Engineer: This site on the DUF7674 domain-containing protein from Chryseobacterium mixes lysines and asparagines with a few aliphatic side chains. How does a binder cover the greasy parts while compensating polar groups for the water they lose?

The target sequence is: MNYVQAVQEIAKAAPEIHSELRKCSTQNAYELIRIFMVQIRKVAGENEPNLLLSYLKKMNKIYKNGDTTIRNALEHTFIYSLDNVATFCNEECKKVIFNTISLDLRQIYSRQIYTSGM

The starting minibinder, 75 residues long, is: PSKSLLRRIIKVLRELAAEQEKHPGDEEYYFNVFKSKFGSQLSDDQIHKAIDVLLELDDDDSDDYLESDLSRLLA

Predicted starting complex, target first:
């Protein structure tokens, strides 16, 4: 999955951010993932567990199928900010976040928590 | 895993995907469903890999794609 395909996948899951996606710099994977993360943070703060579930499933698919640039952007932008997103959630949405992100993403998150506590 | 087993796993994946809104983020529920249906045929590690496929499953994903993906993951 390249940048253009990732934009299409995100737009499919979150049509309401289409205008923000059009403003994104061409081939800027970090900006792309940040735009989607802002939307995820918004719905997490609104306590919308089903919409949050659908967004997280899309994030998992993008990570699994993404090229090196997309996967790095997901790790460094979304996963590094995951605690901040969770701070805005009730317990149901926190459970959705940490139980829906893939095993690969949970392993990266756990490594960051382990190293940051040192 | 056999093609017959993979097709049964895909059927359960699609059934659970239709029910996820009733059990959002309920990993224990997903694991228990898989364990009850496939516990004699799949290891716990393989069940977790099948759940990873559930967590990324798209309505547009074909059975052929899922069969190929699961065949690699569960090998």
């Amino acid at each position: 999955m390249n940048y253009v395909q990732a934009v299409q996948e995100i737009a499919k899951a979150a049509p309401e951010i289409h205008s923000e996606l059009r403003k994104c710099s061409t081939q800027n994977a970090y900006e792309l993932i940040r735009i989607f993360m802002v939307q995820i943070r918004k719905v997490a703060g609104e306590n919308e567990p089903n919409l949050l579930l659908s967004y997280l499933k899309k994030m998992n698919k993008i990570y699994k199928n993404g090229d090196t640039t997309i996967r790095n952007a997901l790790e460094h932008t979304f996963i590094y900010s995951l605690d901040n997103v969770a701070t805005f959630c009730n317990e149901e949405c926190k459970k959705v976040i940490f139980n829906t992100i893939s095993l690969d993403l949970r392993q990266i998150y756990s490594r960051q928590i382990y190293t940051s506590g040192m | 895993p056999s093609k017959s087993l993979l097709r049964r796993i895909i059927k359960v994946l699609r059934e659970l995907a239709a029910e996820q809104e009733k059990h959002p983020g309920d990993e224990e529920y997903y694991f228990n469903v898989f364990k009850s249906k496939f516990g004699s045929q799949l290891s716990d590690d393989q069940i977790h890999k099948a759940i990873d496929v559930l967590l990324e499953l798209d309505d547009d994903d074909s059975d052929d794609y899922l069969e190929s993906d699961l065949s690699r993951l569960l090998a």

Analyst: We can judge that by comparing each variant with the parent, meaning the best design so far. All the structures and binding effects here are computed predictions, with no measurement behind them.

Engineer: Take p.Gly25Trp, in a binder loop. Is binding up, down or flat?

Analyst: The starting design has no reliable placement on the target, so Gly25 has no assignable partners. Predicted binding is down. The variant cannot be placed reliably either, which leaves no contacts to explain the drop.

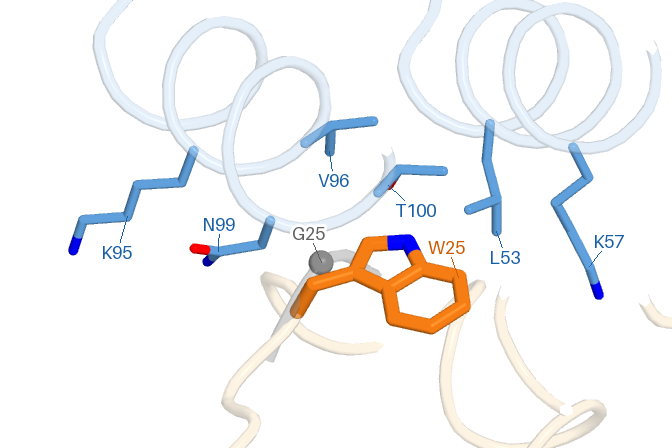
The p.Gly25Trp edit near target Lys95, Val96 and Asn99, with the old residue gray, the new one orange and target residues blue. Throughout, dashed lines are the polar contacts of just the one model drawn; only those that persist from model to model count as bonds in the text.

Engineer: Should I prioritize p.Pro24Ile, next door in that loop, when choosing binders to make?

Analyst: Pro24 likewise has no defined contacts. There is no particular reason to, since predicted binding is about unchanged. The docking remains uncertain with isoleucine, and the starting design stays the parent.

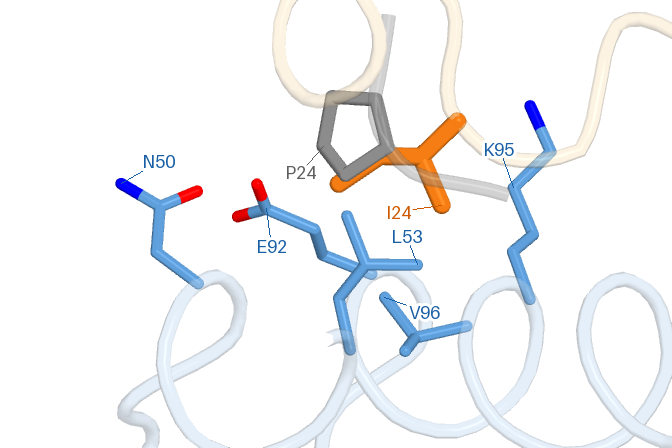
The p.Pro24Ile edit with target Asn50, Leu53 and Val96.

Engineer: Describe how p.Glu27Leu, in the binder's second helix, binds compared with the parent.

Analyst: Glu27 has no partner I can name with confidence. The variant is predicted to bind far more tightly. It takes a defined position, with Leu27 resting against target Asn99. Leucine probably costs less to remove from water than a carboxylate, though it may also help by favoring the helix. This becomes the parent.

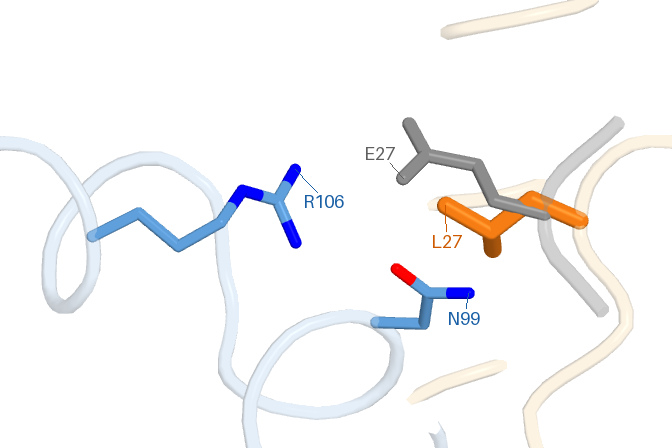
The p.Glu27Leu edit with target Asn99 and Arg106.

Engineer: Binder Pro24 now lies against target Val96. I'm worried p.Pro24Ala might wreck binding. Should I be?

Analyst: Yes, binding is predicted to worsen. Ala24 only grazes target Leu53 and Val96. I infer that the proline ring supplies nonpolar surface and loop rigidity that a methyl group cannot, so proline stays.

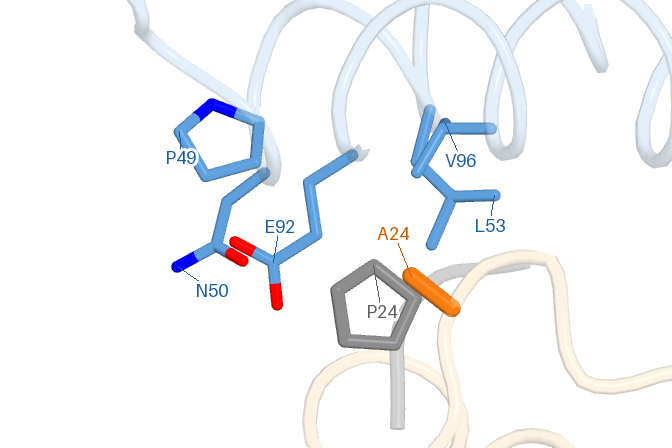
The p.Pro24Ala edit with target Pro49, Leu53 and Val96.

Engineer: Asp60, in a later binder loop, forms a salt bridge with target Lys12. Would a p.Asp60Leu variant lose grip?

Analyst: Yes, its grip is expected to loosen. Leu60 merely brushes Lys12, and a greasy side chain is probably a poor neighbor for that charged amine.

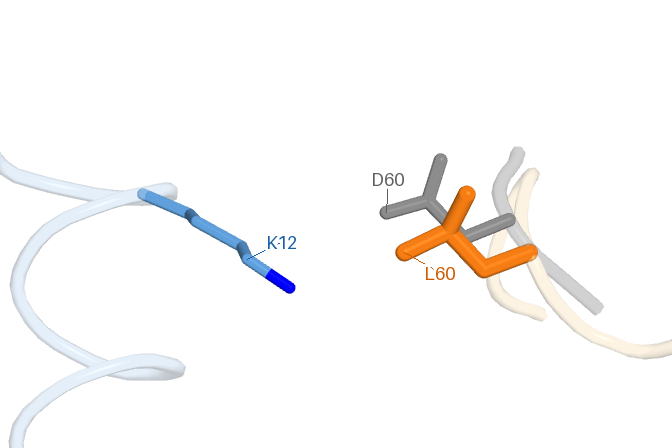
The p.Asp60Leu edit beside target Lys12.

Engineer: Would p.Asp60Asn, at that same salt bridge, be a gain or a loss?

Analyst: Neither one, as modelled. Asn60 keeps no consistent contact with the target, so the bridge appears dispensable. That suggests leucine's problem is its nonpolar character or its fit in the loop, more than the missing charge. The parent keeps Asp60.

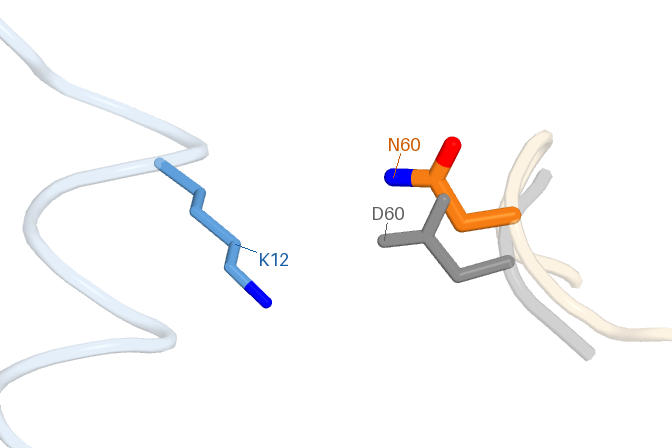
The p.Asp60Asn edit beside target Lys12.

Engineer: Gln20, in the binder's first helix, lies against target Leu53 and Lys57 and hydrogen-bonds to that lysine. Up, down or flat after p.Gln20Val?

Analyst: Down, by prediction. Val20 still meets Leu53 but loses Lys57, and binder Glu21 loses its contact with target Asn50. Valine probably lacks the reach and the polar tip that let glutamine serve both a nonpolar and a charged neighbor.

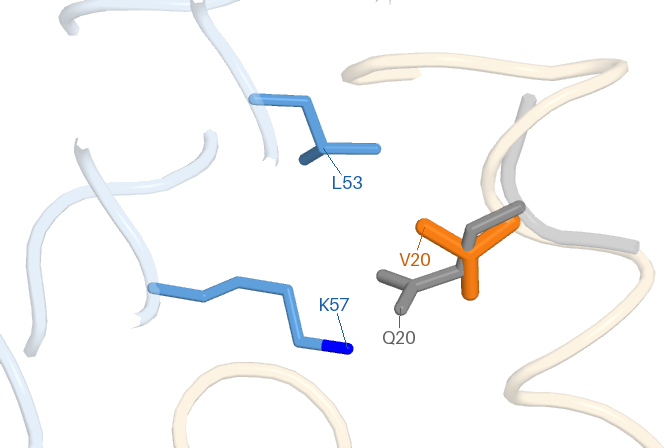
The p.Gln20Val edit with target Leu53 and Lys57.

Engineer: Back at the binder aspartate that pairs with target Lys12, should I prioritize p.Asp60Trp?

Analyst: No, deprioritize it, because computed binding falls. The indole makes only glancing contact with Lys12. With leucine also unfavorable and asparagine tolerated, this loop position seems to prefer a small polar residue, charged or not.

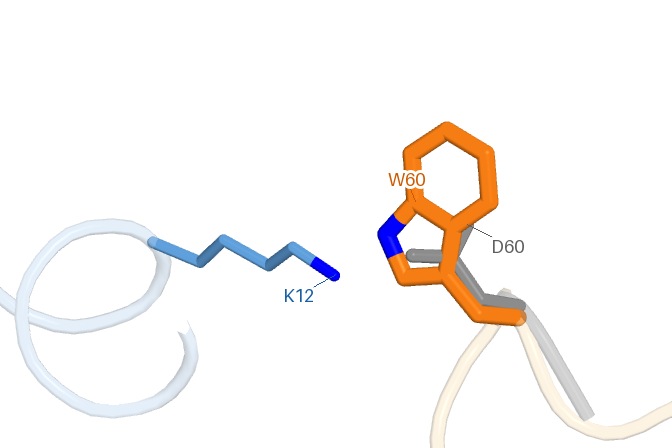
The p.Asp60Trp edit beside target Lys12.

Engineer: In the Leu27 parent, the backbone of binder Gly25 hydrogen-bonds to target Asn99. How does p.Gly25Trp compare in this setting?

Analyst: It is predicted to bind far more weakly, and the binder no longer has a trustworthy placement. Glycine permits close approaches and backbone angles that other residues resist. Tryptophan may distort the loop, which would also fit its effect on the starting design.

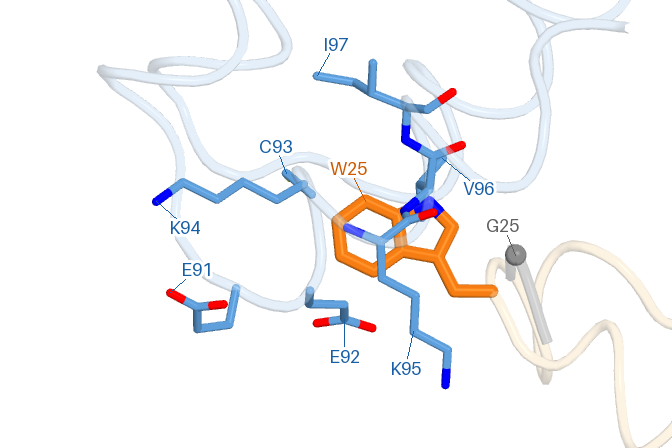
The p.Gly25Trp variant laid onto the parent's pose, near target Glu92, Lys95 and Val96.

Engineer: Glu56, in the binder's third helix, contacts target Asn60 and Lys64, making a salt bridge with the lysine. Should I worry that p.Glu56Ser will ruin binding?

Analyst: No, it should enhance binding greatly, according to the prediction. Ser56 sits against target Asn60 and Lys61. Elsewhere, binder Asp52 gains a hydrogen bond to the backbone of target Leu103, and binder Tyr65 gains one to target Asn65. The shorter side chain plausibly lets the surfaces settle together, outweighing the lost bridge. Ser56 joins Leu27 in the parent.

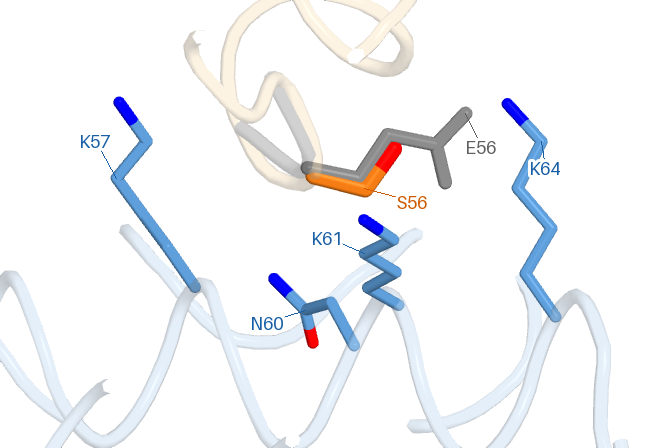
The p.Glu56Ser edit with target Asn60, Lys61 and Lys64.

Engineer: Binder Leu57, in the adjoining loop, only skims target Lys57. If p.Leu57Phe were made, would it lose grip?

Analyst: Yes, the modelled grip loosens. Phe57 still only skims the lysine. Binder Gln20 gains contact with target Leu53, and binder Asp52 with target Ser102, but binder Ser56 loses target Lys61. The ring may shift the interface without adding useful contact of its own.

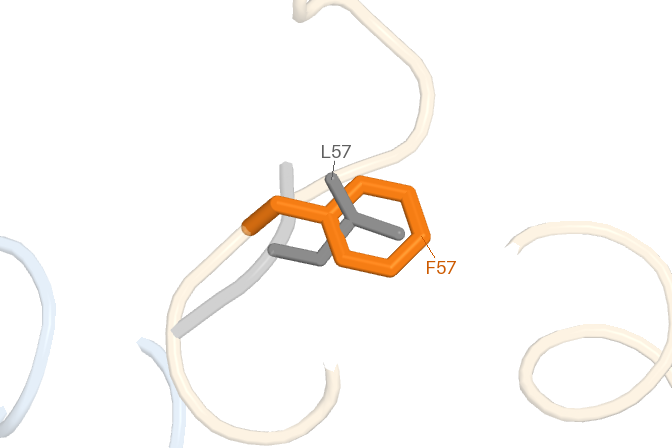
The p.Leu57Phe edit, with no target residue close enough to draw.

Engineer: His48, in the binder's third helix, has no persistent target partner. Is p.His48Tyr a gain or a loss?

Analyst: Neither, in the prediction. Tyr48 finds no lasting partner either, presumably because this position lies too far from the target. The edit is not carried forward.

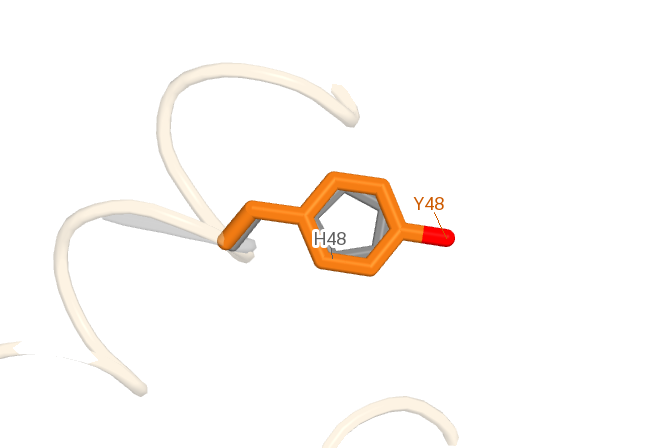
The p.His48Tyr edit, with no target residue within drawing range.

Engineer: Leu54, in the same helix, makes marginal contact with target Lys57. Does p.Leu54Ala send binding up or down, or leave it flat?

Analyst: Predicted binding goes down. Ala54 retains that marginal contact, while binder Asp52 picks up target Ser102 and binder Ser56 loses target Lys61. The local contacts don't explain the drop, though leucine may help support the binder's own fold.

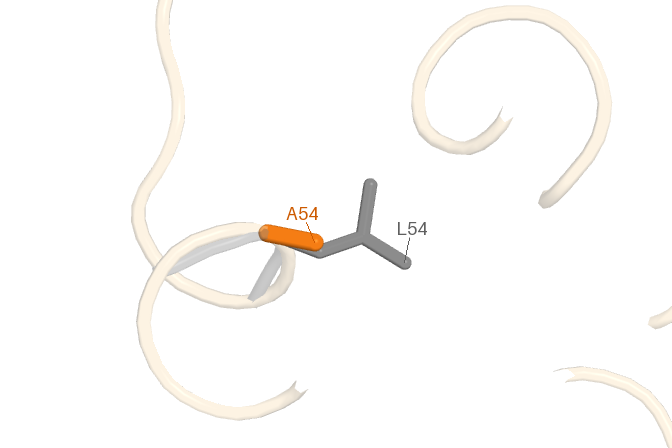
The p.Leu54Ala edit, with no target residue near enough to show.

Engineer: Binder Leu55, also in that helix, leans on target Thr100, and its backbone hydrogen-bonds to target Asn60. Does p.Leu55Phe deserve priority?

Analyst: No, binding is expected to fall. Phe55 preserves those interactions, binder Asp52 gains contact with target Ser102, and binder Ser56 gains a hydrogen bond to target Lys64. Nothing there accounts for the decline. The ring may be awkward to accommodate, and added contacts alone do not establish a better design.

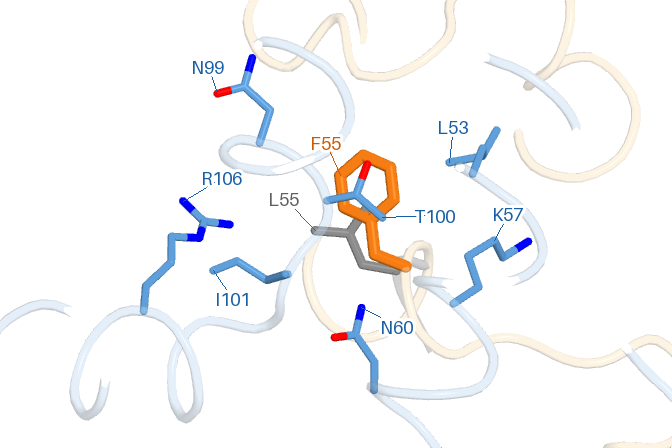
The p.Leu55Phe edit with target Asn60, Asn99 and Thr100.

Engineer: Binder Asp58, a loop residue, forms salt bridges with target Lys12, Lys58 and Lys61 and rests against the last, though target Glu9 puts a like charge nearby. Describe p.Asp58Ile relative to the parent.

Analyst: It binds far more weakly in the prediction, and its position on the target becomes uncertain. The carboxylate likely anchors the loop among those lysines, with attraction outweighing the repulsion from Glu9. Isoleucine offers them no countercharge.

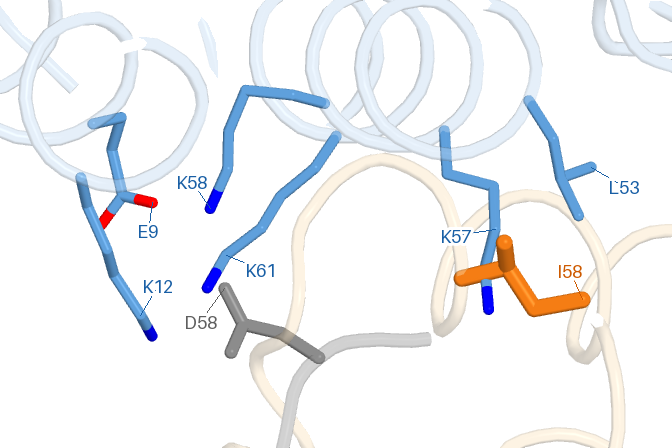
The p.Asp58Ile variant laid onto the parent's pose, with target Glu9, Lys12, Lys58 and Lys61.

Engineer: I'm worried p.Leu55Asn might spoil binding, given that leucine's contact with target Thr100 and its backbone bond to target Asn60. Should I be?

Analyst: No, binding is predicted to improve. Asn55 keeps both and adds a hydrogen bond to the backbone of target Asn99. Binder Gln20 also gains contact with target Leu53, and binder Asp52 with target Ser102. Those two contacts also arise in variants that fare worse, so the amide's new bond is the likelier explanation. The parent now includes Asn55.

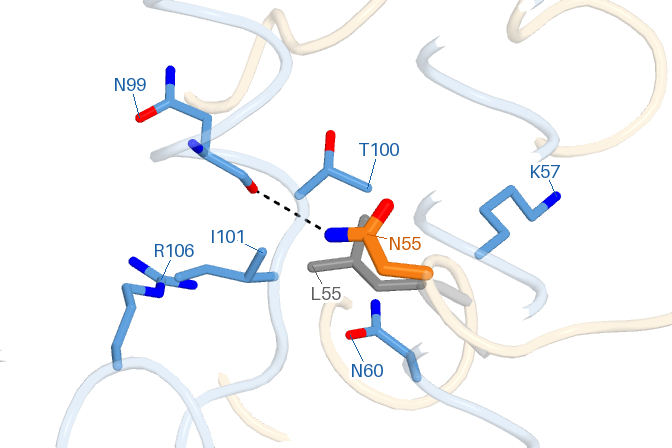
The p.Leu55Asn edit with target Asn60, Asn99 and Thr100.

Engineer: Lys49, in the binder's third helix, holds no stable contact with the target. Would p.Lys49Arg lose grip?

Analyst: No, its computed grip stays about the same. Arg49 just reaches target Leu103, apparently too lightly to matter, so lysine stays.

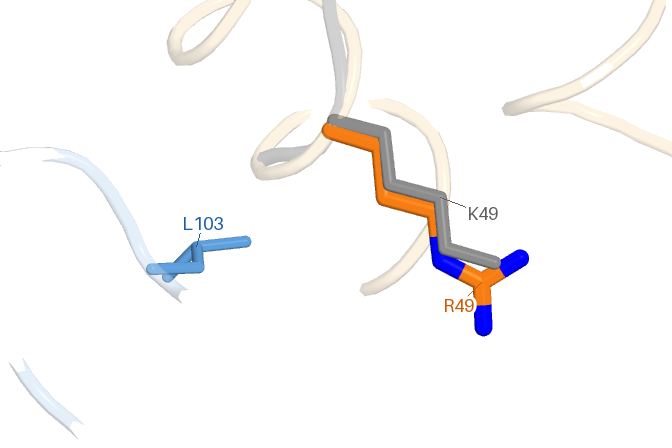
The p.Lys49Arg edit beside target Leu103.

Engineer: Which design is best overall?

Analyst: The one carrying p.Glu27Leu, p.Leu55Asn and p.Glu56Ser. It is predicted to bind far better than the starting design, with a confidently modelled interface.

Its sequence is: PSKSLLRRIIKVLRELAAEQEKHPGDLEYYFNVFKSKFGSQLSDDQIHKAIDVLNSLDDDDSDDYLESDLSRLLA

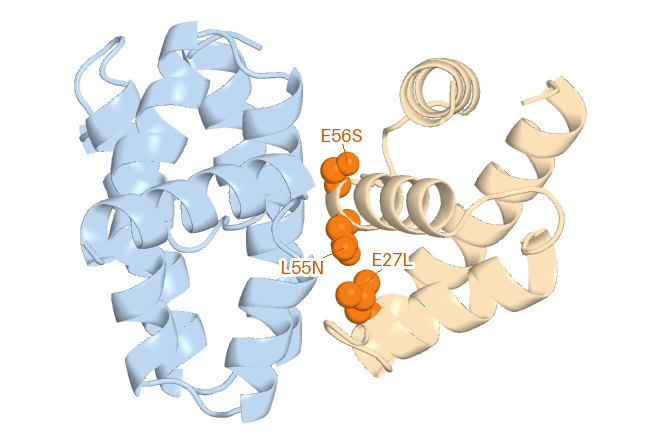
The whole final complex, with the target pale blue, the binder pale orange, and the changed side chains Leu27, Asn55 and Ser56 as orange spheres.

Engineer: So what does this target want from a binder?

Analyst: The predictions favor well-placed carboxylates facing its lysines. Binder Asp58 appears central, pairing with target Lys58 and Lys61 in the final design. Binder Asp61 and Asp69 pair with target Lys61 and Lys64 respectively, though no variant tests them. Opposite target Lys12, binder position 60 seems to need only a small polar side chain.

Around target Val96 and Asn99, they favor a close fit from binder Pro24, Gly25 and Leu27: a compact ring, a residue without a side chain, and an aliphatic group. Amides suit binder position 20, where glutamine spans target Leu53 and Lys57, and position 55, where asparagine reaches the target backbone. At binder position 56, a small serine is favored over glutamate despite the salt bridge it gives up, and it comes with hydrogen bonds from binder Asp52 and Tyr65.

On the binder, the predictions argue against hydrophobic replacements at 58 and 60, aromatic bulk at 25, 55 and 57, and trimming Gln20 to valine or Pro24 and Leu54 to alanine.